# Tuning a nanobody against phosphoribosyl-ATP pyrophosphatase

A tyrosine is the landmark of this site on phosphoribosyl-ATP pyrophosphatase. It sits on a helix just past a short loop, with arginines and a cluster of acidic side chains nearby. The binder is a nanobody, numbered sequentially rather than by an antibody scheme. Every structure and outcome here is computed, not measured.

Target sequence: MSCQIFEKLEAVIRQRIAEGNPQSYTYRLYSSGVSTIARKVGEEAVEVAVAALAEGRERVVEESADLLYHLLVLLNSLGLSLGDVCKELERRMK

Starting nanobody: QVQLVETGGGLVQPGGSLKLSCAASGSVLGILERGWYRQAPGKQRELVATMDKGGNPYSEDSVKGRFTISRDNAKNTVYLQMNSLKPEDTAVYYCNALVDPVTRESYWGQGTQVTVSS

Predicted structure:
Amino acid sequence: MSCQIFEKLEAVIRQRIAEGNPQSYTYRLYSSGVSTIARKVGEEAVEVAVAALAEGRERVVEESADLLYHLLVLLNSLGLSLGDVCKELERRMK
Amino acid sequence: QVQLVETGGGLVQPGGSLKLSCAASGSVLGILERGWYRQAPGKQRELVATMDKGGNPYSEDSVKGRFTISRDNAKNTVYLQMNSLKPEDTAVYYCNALVDPVTRESYWGQGTQVTVSS
């Protein structure tokens, strides 16, 4: 699949959380709790829409990457993974 | 590209206050988080406070209640209000603009000295 990078990103996220360094944005985001992470996902989703309407295609790609990054942090905070989402999508496409 | 310039440092007595400013030139649209770090002589640089793109603040426990991060989006400027300053707050204060949390790519200012001494 052309997006194997998401598996690598998920691994980086897990590593940053395990390291526990307060200077890491990933660790601080994770440590802030599920409610805060969920709000960030919503905020980034709005930024994607704003980019599509007002900022152009390059900005859409950049904000979409930010959204997907934050979504992976949210999944991790709930004990879920990219694989869980992939299994659900495969189930739907059958 | 983004350039960051800190101002507002100086010498102050214990219990005093300072307000640091970090003006950004260039586009801030790709910036996930802006923040303040400090480095005291002989110590490693440490995080002080941050504000994410949505305006959500964070501050370390050692400064909570004394330091407040804020921003003025029209001026592309982030502030650090420092109250009840203590000798242990003496450091060079750097502002930071985080671009990518994965690679940790960010822009840094040159730093401003804060000295708390009687």

At the start, the binder's Glu33, Leu98 and Pro101 rest against that tyrosine, target Tyr25. Each trial changes the binder and is compared with the template, meaning the best design so far.

## Trial 1: Positions 53 and 102

Honestly, the mutant with aspartate in place of both Lys53 (CDR2) and Val102 (CDR3) looks like a step backward in predicted binding. No reliable pose emerges, so the old contacts are the only clue. Lys53 pairs with target Glu44 and Glu63, while Val102 sits against target Leu9, Val12 and Tyr69. An acid plausibly suits neither the acidic patch nor the greasy one.

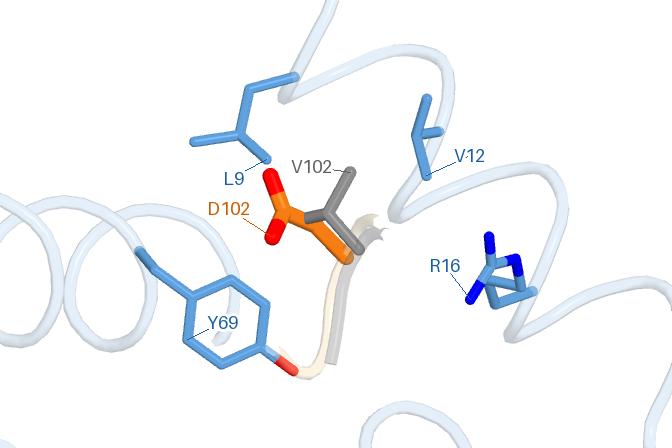
Aspartate in place of Val102 near target Leu9, Val12, Arg16 and Tyr69, with the old side chain gray, the new one orange and target residues blue. Each close-up shows one of several predicted models, with close polar atoms joined by dashes; a bond that most other predictions lack is treated as absent in the text.

## Trial 2: Positions 52 and 102

With leucine in place of Asp52 (CDR2) and glutamine in place of Val102, the binder is expected to grip more loosely than the template. Leu52 trades a faint brush with target Lys40 for packing on Tyr25. Gln102 keeps target Leu9 and Tyr69 but loses Val12 and the backbone hydrogen bond to Arg16. The binder's Lys53 also loses its salt bridges, which may outweigh the new contacts.

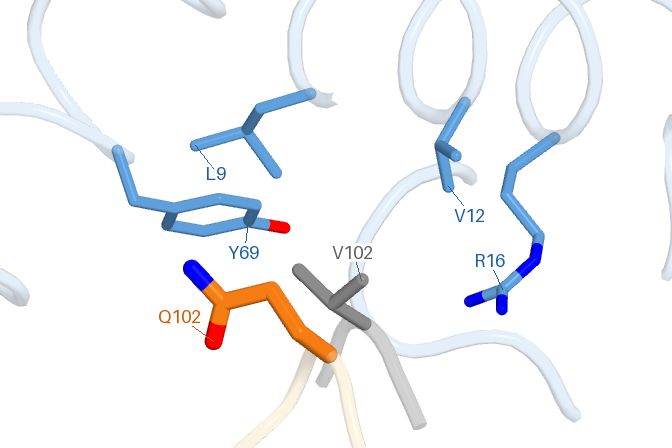
Glutamine in place of Val102, with target Leu9, Val12, Arg16 and Tyr69.

## Trial 3: Position 50

The binder with histidine in place of Thr50 (CDR2) is predicted to underperform the template badly. Threonine only grazes target Arg28, and the mutant has no dependable pose. The ring may be too bulky, but the contacts don't settle it.

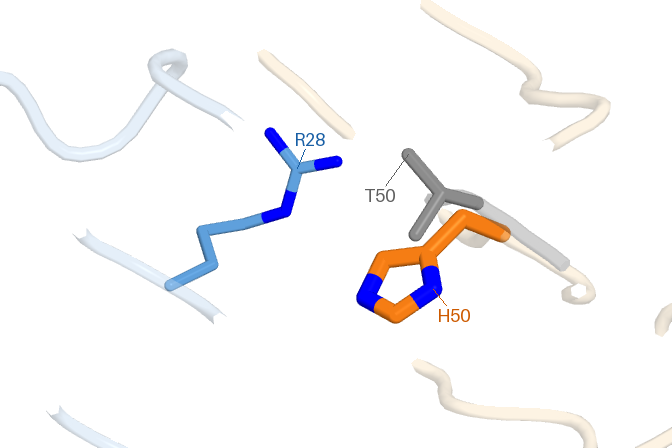
Histidine in place of Thr50, with target Arg28.

## Trial 4: Positions 52 and 102

The changes are serine in place of Asp52 and leucine in place of Val102, and the predicted outcome is a steep decline. Leucine keeps the greasy character that target Leu9, Val12 and Tyr69 seem to invite, yet no convincing pose forms. Either its shape or the loss of Asp52 could be responsible.

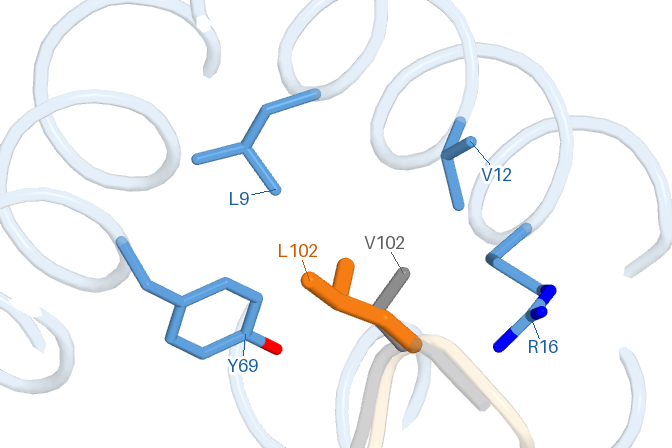
Leucine in place of Val102, with target Leu9, Val12, Arg16 and Tyr69.

## Trial 5: Positions 53 and 104

Taken together, arginine in place of Lys53 and glutamate in place of Arg104 (CDR3) appear to favor binding in the model. Arg104 pairs with target Glu19 but crowds the like-charged Arg16. Glu104 instead forms a salt bridge with Arg16 and hydrogen bonds to target Ser24, Thr26 and the backbone of Tyr25 and Thr26. A carboxylate is well suited to such a cluster of donors.

Arg53 keeps the salt bridges to target Glu44 and Glu63 and adds packing on Glu47. The credit can't be split, and both changes enter the template.

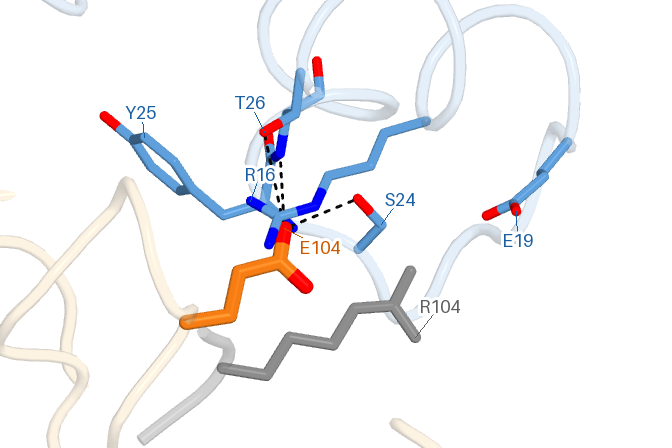
Glutamate in place of Arg104, with target Arg16, Glu19, Ser24, Tyr25 and Thr26.

## Trial 6: Positions 32 and 106

Tyrosine in place of Leu32 (CDR1), plus glutamine in place of Ser106 (CDR3), improves predicted binding. Leucine lies against target Asp66, whereas tyrosine packs on target Tyr25 and hydrogen bonds to Lys40 and Glu44, using both its ring and its hydroxyl. Gln106 reaches the backbone of target Gln23, where serine has no lasting contact. Although the binder's Arg53 lets go of target Glu44, both changes are carried forward.

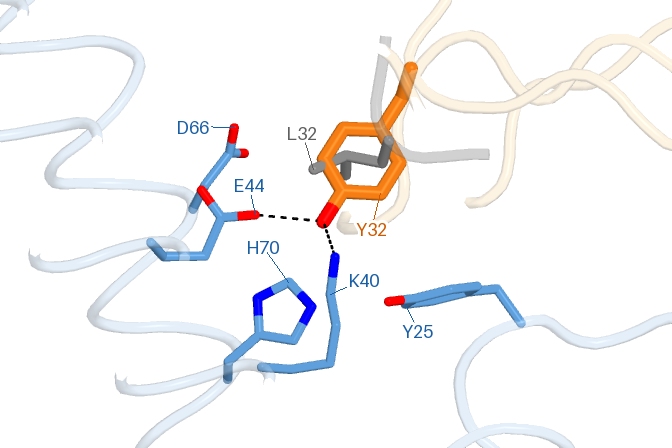
Tyrosine in place of Leu32, with target Tyr25, Lys40, Glu44, Asp66 and His70.

## Trial 7: Position 32

Honestly, arginine in place of Tyr32 looks like a step backward for predicted affinity. It forms salt bridges with target Glu63 and Asp66 but gives up the packing on Tyr25 and the bonds to Lys40 and Glu44. Since this is a lone change, it suggests tyrosine's fit is worth more here than charge pairing.

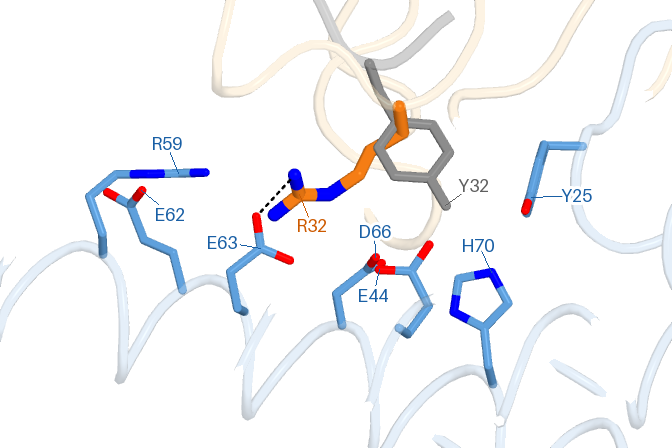
Arginine in place of Tyr32, with target Tyr25, Glu44, Glu63, Asp66 and their neighbors.

## Trial 8: Positions 32 and 103

Once glycine is in place of Tyr32 and glutamine in place of Thr103 (CDR3), the modelled grip is far looser than the template's. With no side chain, Gly32 can't replace the ring or its hydrogen bonds, and it hardly reaches target Lys40. Gln103 loses threonine's backbone hydrogen bond to target Arg16. Both losses could contribute.

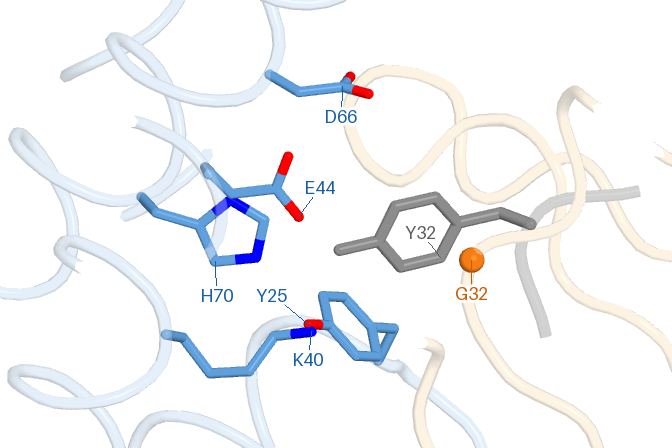
Glycine in place of Tyr32, with target Tyr25, Lys40, Glu44, Asp66 and His70.

## Trial 9: Positions 32 and 98

The binder with asparagine in place of Tyr32 and tyrosine in place of Leu98 (CDR3) is predicted to fall far short of the template. Asn32 hydrogen bonds to target Tyr25 but no longer reaches Lys40 or Glu44. Tyr98 keeps leucine's packing on Tyr25 and bonds to the backbone of target Gln23, while the binder's Gln106 loses its own bond there. The larger ring may be displacing its neighbors.

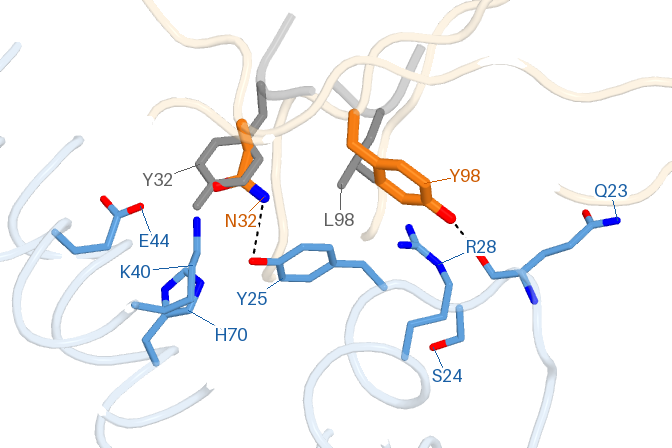
Asparagine in place of Tyr32 and tyrosine in place of Leu98, with target Gln23, Tyr25, Lys40, Glu44 and their neighbors.

## Trial 10: Positions 101 and 104

This time the binder gets lysine in place of Pro101 (CDR3) and glutamine in place of Glu104. The computed outcome is a large decline. Lys101 keeps target Tyr25, adds Tyr69 and His70, and pairs with Asp66. Gln104 still touches target Arg16 and Ser24 but loses the salt bridge and the hydrogen bond network, which seems the likelier cost.

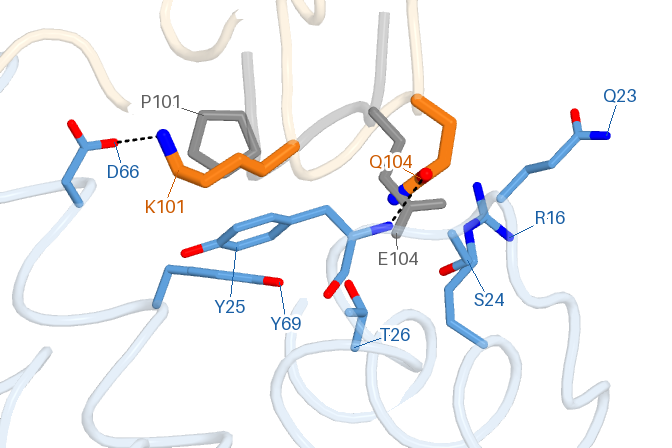
Lysine in place of Pro101 and glutamine in place of Glu104, with target Arg16, Ser24, Tyr25, Thr26, Asp66 and their neighbors.

## Trial 11: Positions 32 and 33

As a pair, asparagine in place of Tyr32 and aspartate in place of Glu33 (CDR1) appear to disfavor predicted binding. Asn32 trades tyrosine's contacts for a hydrogen bond to target Asp66. The shorter acid at 33 leaves target Arg28 for Lys40, landing near the like-charged Glu44. Keeping the charge does not guarantee keeping the partner.

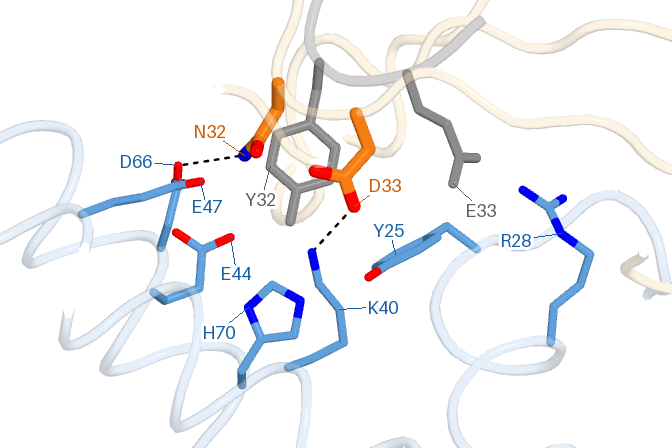
Asparagine in place of Tyr32 and aspartate in place of Glu33, with target Tyr25, Arg28, Lys40, Glu44, Asp66 and their neighbors.

## Trial 12: Positions 32 and 33

Threonine in place of Tyr32, with phenylalanine in place of Glu33, sharply weakens predicted binding. Thr32 merely skims target Asp66. Phe33 leans on target Lys40 but has no charge to offer Arg28. The binder's framework Tyr37 picks up Arg28, apparently without making up for the lost tyrosine contacts and salt bridge.

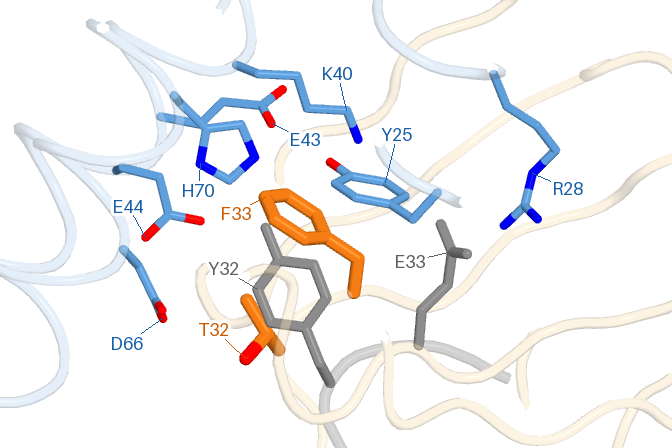
Threonine in place of Tyr32 and phenylalanine in place of Glu33, with target Tyr25, Arg28, Lys40, Asp66 and their neighbors.

## Trial 13: Positions 33 and 104

Honestly, the mutant with tyrosine in place of Glu33 and glutamine in place of Glu104 looks like a big step backward in the prediction. Tyr33 finds no stable partner. Gln104 keeps the hydrogen bonds to target Ser24, Tyr25 and Thr26 this time, but the salt bridges to target Arg16 and Arg28 are both gone. That suggests charge matters at one or both positions.

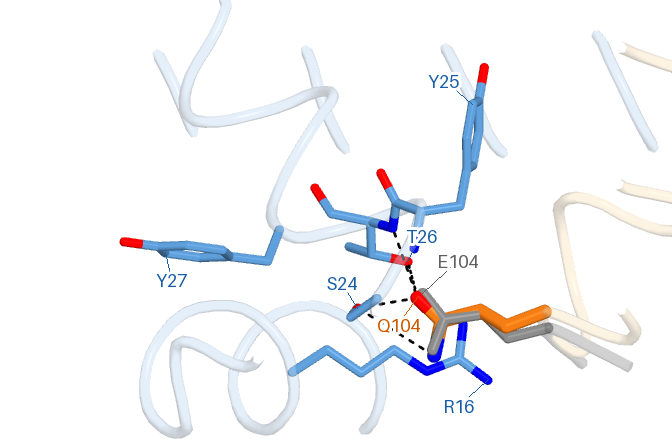
Glutamine in place of Glu104, with target Arg16, Ser24, Tyr25, Thr26 and Tyr27.

## Trial 14: Positions 33 and 53

Once lysine is in place of both Glu33 and Arg53, the binder is expected to hold on much more loosely. Lys33 can't pair with target Arg28 and only brushes Tyr25. Lys53 loses the salt bridge to target Glu63 while staying near the positive Arg59. Lysine does pair with Glu63 in the starting design, so the reversal at 33 may be the bigger problem.

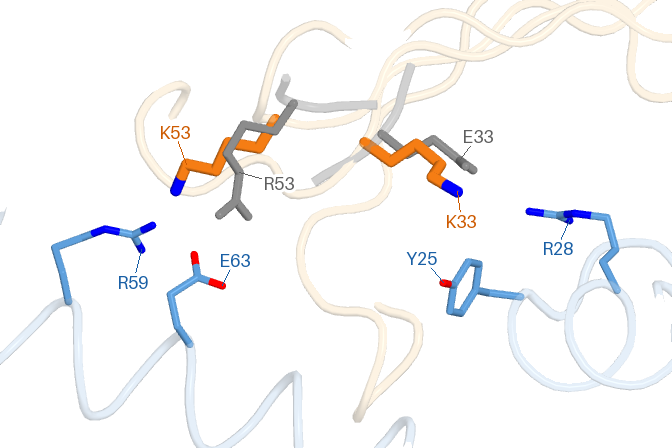
Lysine in place of both Glu33 and Arg53, with target Tyr25, Arg28, Arg59 and Glu63.

## Trial 15: Positions 32 and 103

The binder with phenylalanine in place of Tyr32 and aspartate in place of Thr103 is modelled as much weaker than the template. Phe32 packs on target Tyr25 and His70 but lacks the hydroxyl that bonds to Lys40 and Glu44. Asp103 loses the backbone bond to target Arg16 and forms no salt bridge with it. The hydroxyl probably matters, though the second change clouds the comparison.

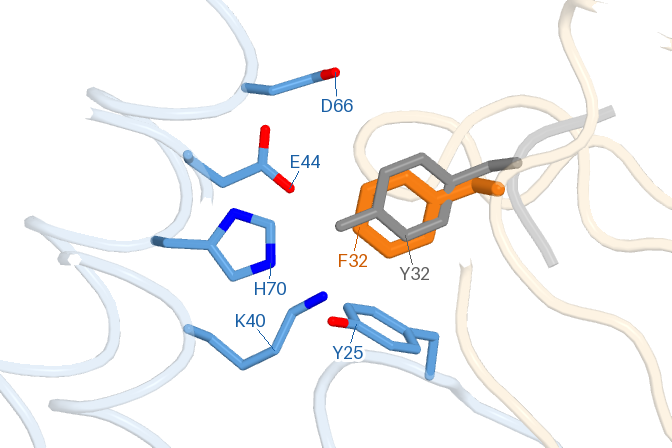
Phenylalanine in place of Tyr32, with target Tyr25, Lys40, Glu44, Asp66 and His70.

## Trial 16: Positions 32 and 104

Two changes are made: glutamine in place of Tyr32 and tyrosine in place of Glu104. The predicted outcome is a major decline. Gln32 keeps target Tyr25 and Lys40 but misses Glu44. Tyr104 still bonds to target Ser24 and the Tyr25 backbone, yet loses Thr26 and the salt bridge to Arg16. Partial imitations of these residues seem insufficient.

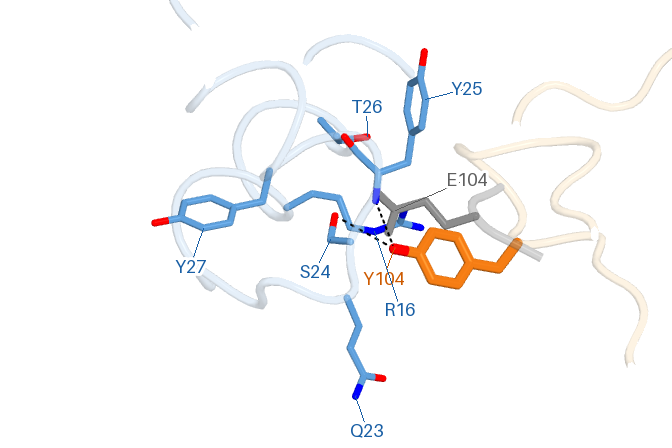
Tyrosine in place of Glu104, with target Arg16, Ser24, Tyr25, Thr26 and their neighbors.

## Trial 17: Positions 98 and 101

Taken together, phenylalanine in place of Leu98 and lysine in place of Pro101 appear strongly to disfavor binding in the model. Both original residues pack on target Tyr25, and the mutant yields no trustworthy pose. Crowding around that ring is possible, but there are no contacts to confirm it.

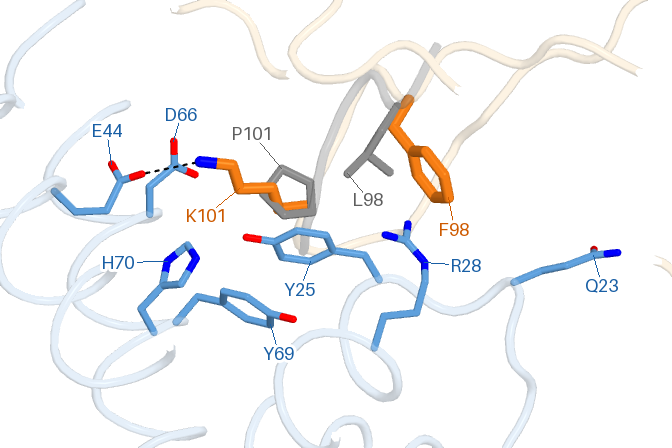
Phenylalanine in place of Leu98 and lysine in place of Pro101, with target Tyr25 and surrounding residues.

## Trial 18: Position 101

Aspartate in place of Pro101 has essentially no effect on predicted binding. It keeps target Tyr25 and adds Tyr69 and His70, but sits near the acidic Glu44 and Asp66. Extra packing and repulsion may roughly cancel. Proline therefore looks replaceable, though the template keeps it.

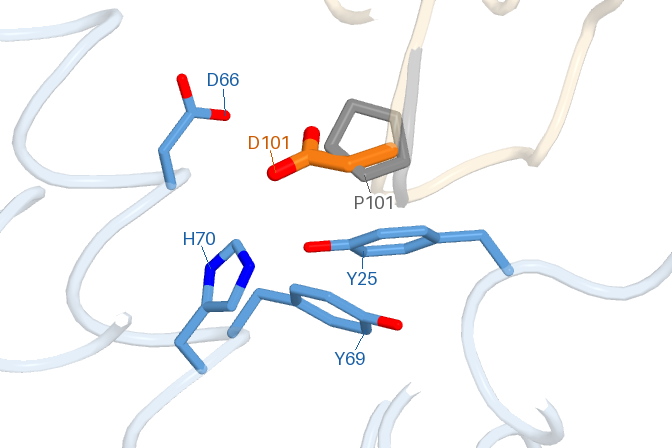
Aspartate in place of Pro101, with target Tyr25, Asp66, Tyr69 and His70.

## Trial 19: Position 54

Honestly, asparagine in place of Gly54 (CDR2) looks like an improvement in predicted binding. Glycine has no persistent contact, whereas the amide can donate a hydrogen bond to target Glu47. The binder's Tyr37 also bonds to target Arg28, and its Arg53 regains Glu44. Those two contacts also appear in the much weaker trial 13, so the new bond is the more distinctive gain. The change joins the template.

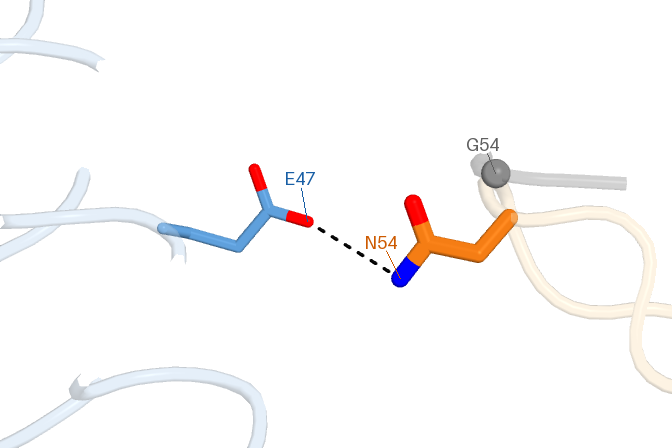
Asparagine in place of Gly54, with target Glu47.

## The resulting design

The best design overall is the one from trial 19, carrying Tyr32, Arg53, Asn54, Glu104 and Gln106. Its interface is confidently modelled, and it is predicted to bind far better than the starting nanobody.

Final sequence: QVQLVETGGGLVQPGGSLKLSCAASGSVLGIYERGWYRQAPGKQRELVATMDRNGNPYSEDSVKGRFTISRDNAKNTVYLQMNSLKPEDTAVYYCNALVDPVTEEQYWGQGTQVTVSS

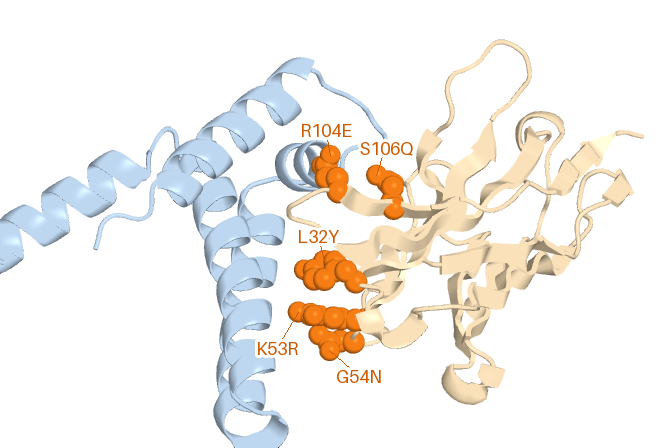
The whole final complex, with the target pale blue, the binder pale orange and the side chains that differ from the start as orange spheres.

## What this target wants

The predictions favor surrounding target Tyr25 with the binder's Tyr32, Leu98 and Pro101. Position 32 seems to need both a ring and a hydroxyl, since tyrosine also bonds to target Lys40, Glu44 and, in the final design, His70.

They also favor matching the charges on either side. The binder's Glu104 pairs with target Arg16 and bonds along Ser24 to Thr26, and its Glu33 pairs with target Arg28. The binder's Arg53 meets target Glu44, Glu63 and Asp66. At the edges, amides at binder positions 54 and 106 reach target Glu47 and the Gln23 backbone, while valine at 102 packs on target Tyr69.

The models argue against histidine at 50 and against replacing Tyr32. They also disfavor replacing either glutamate or Val102, putting an aromatic ring at 98, or putting an acid at 53, though that evidence comes from paired changes. Above all, they discourage trading a well-fitted interaction for new contacts elsewhere.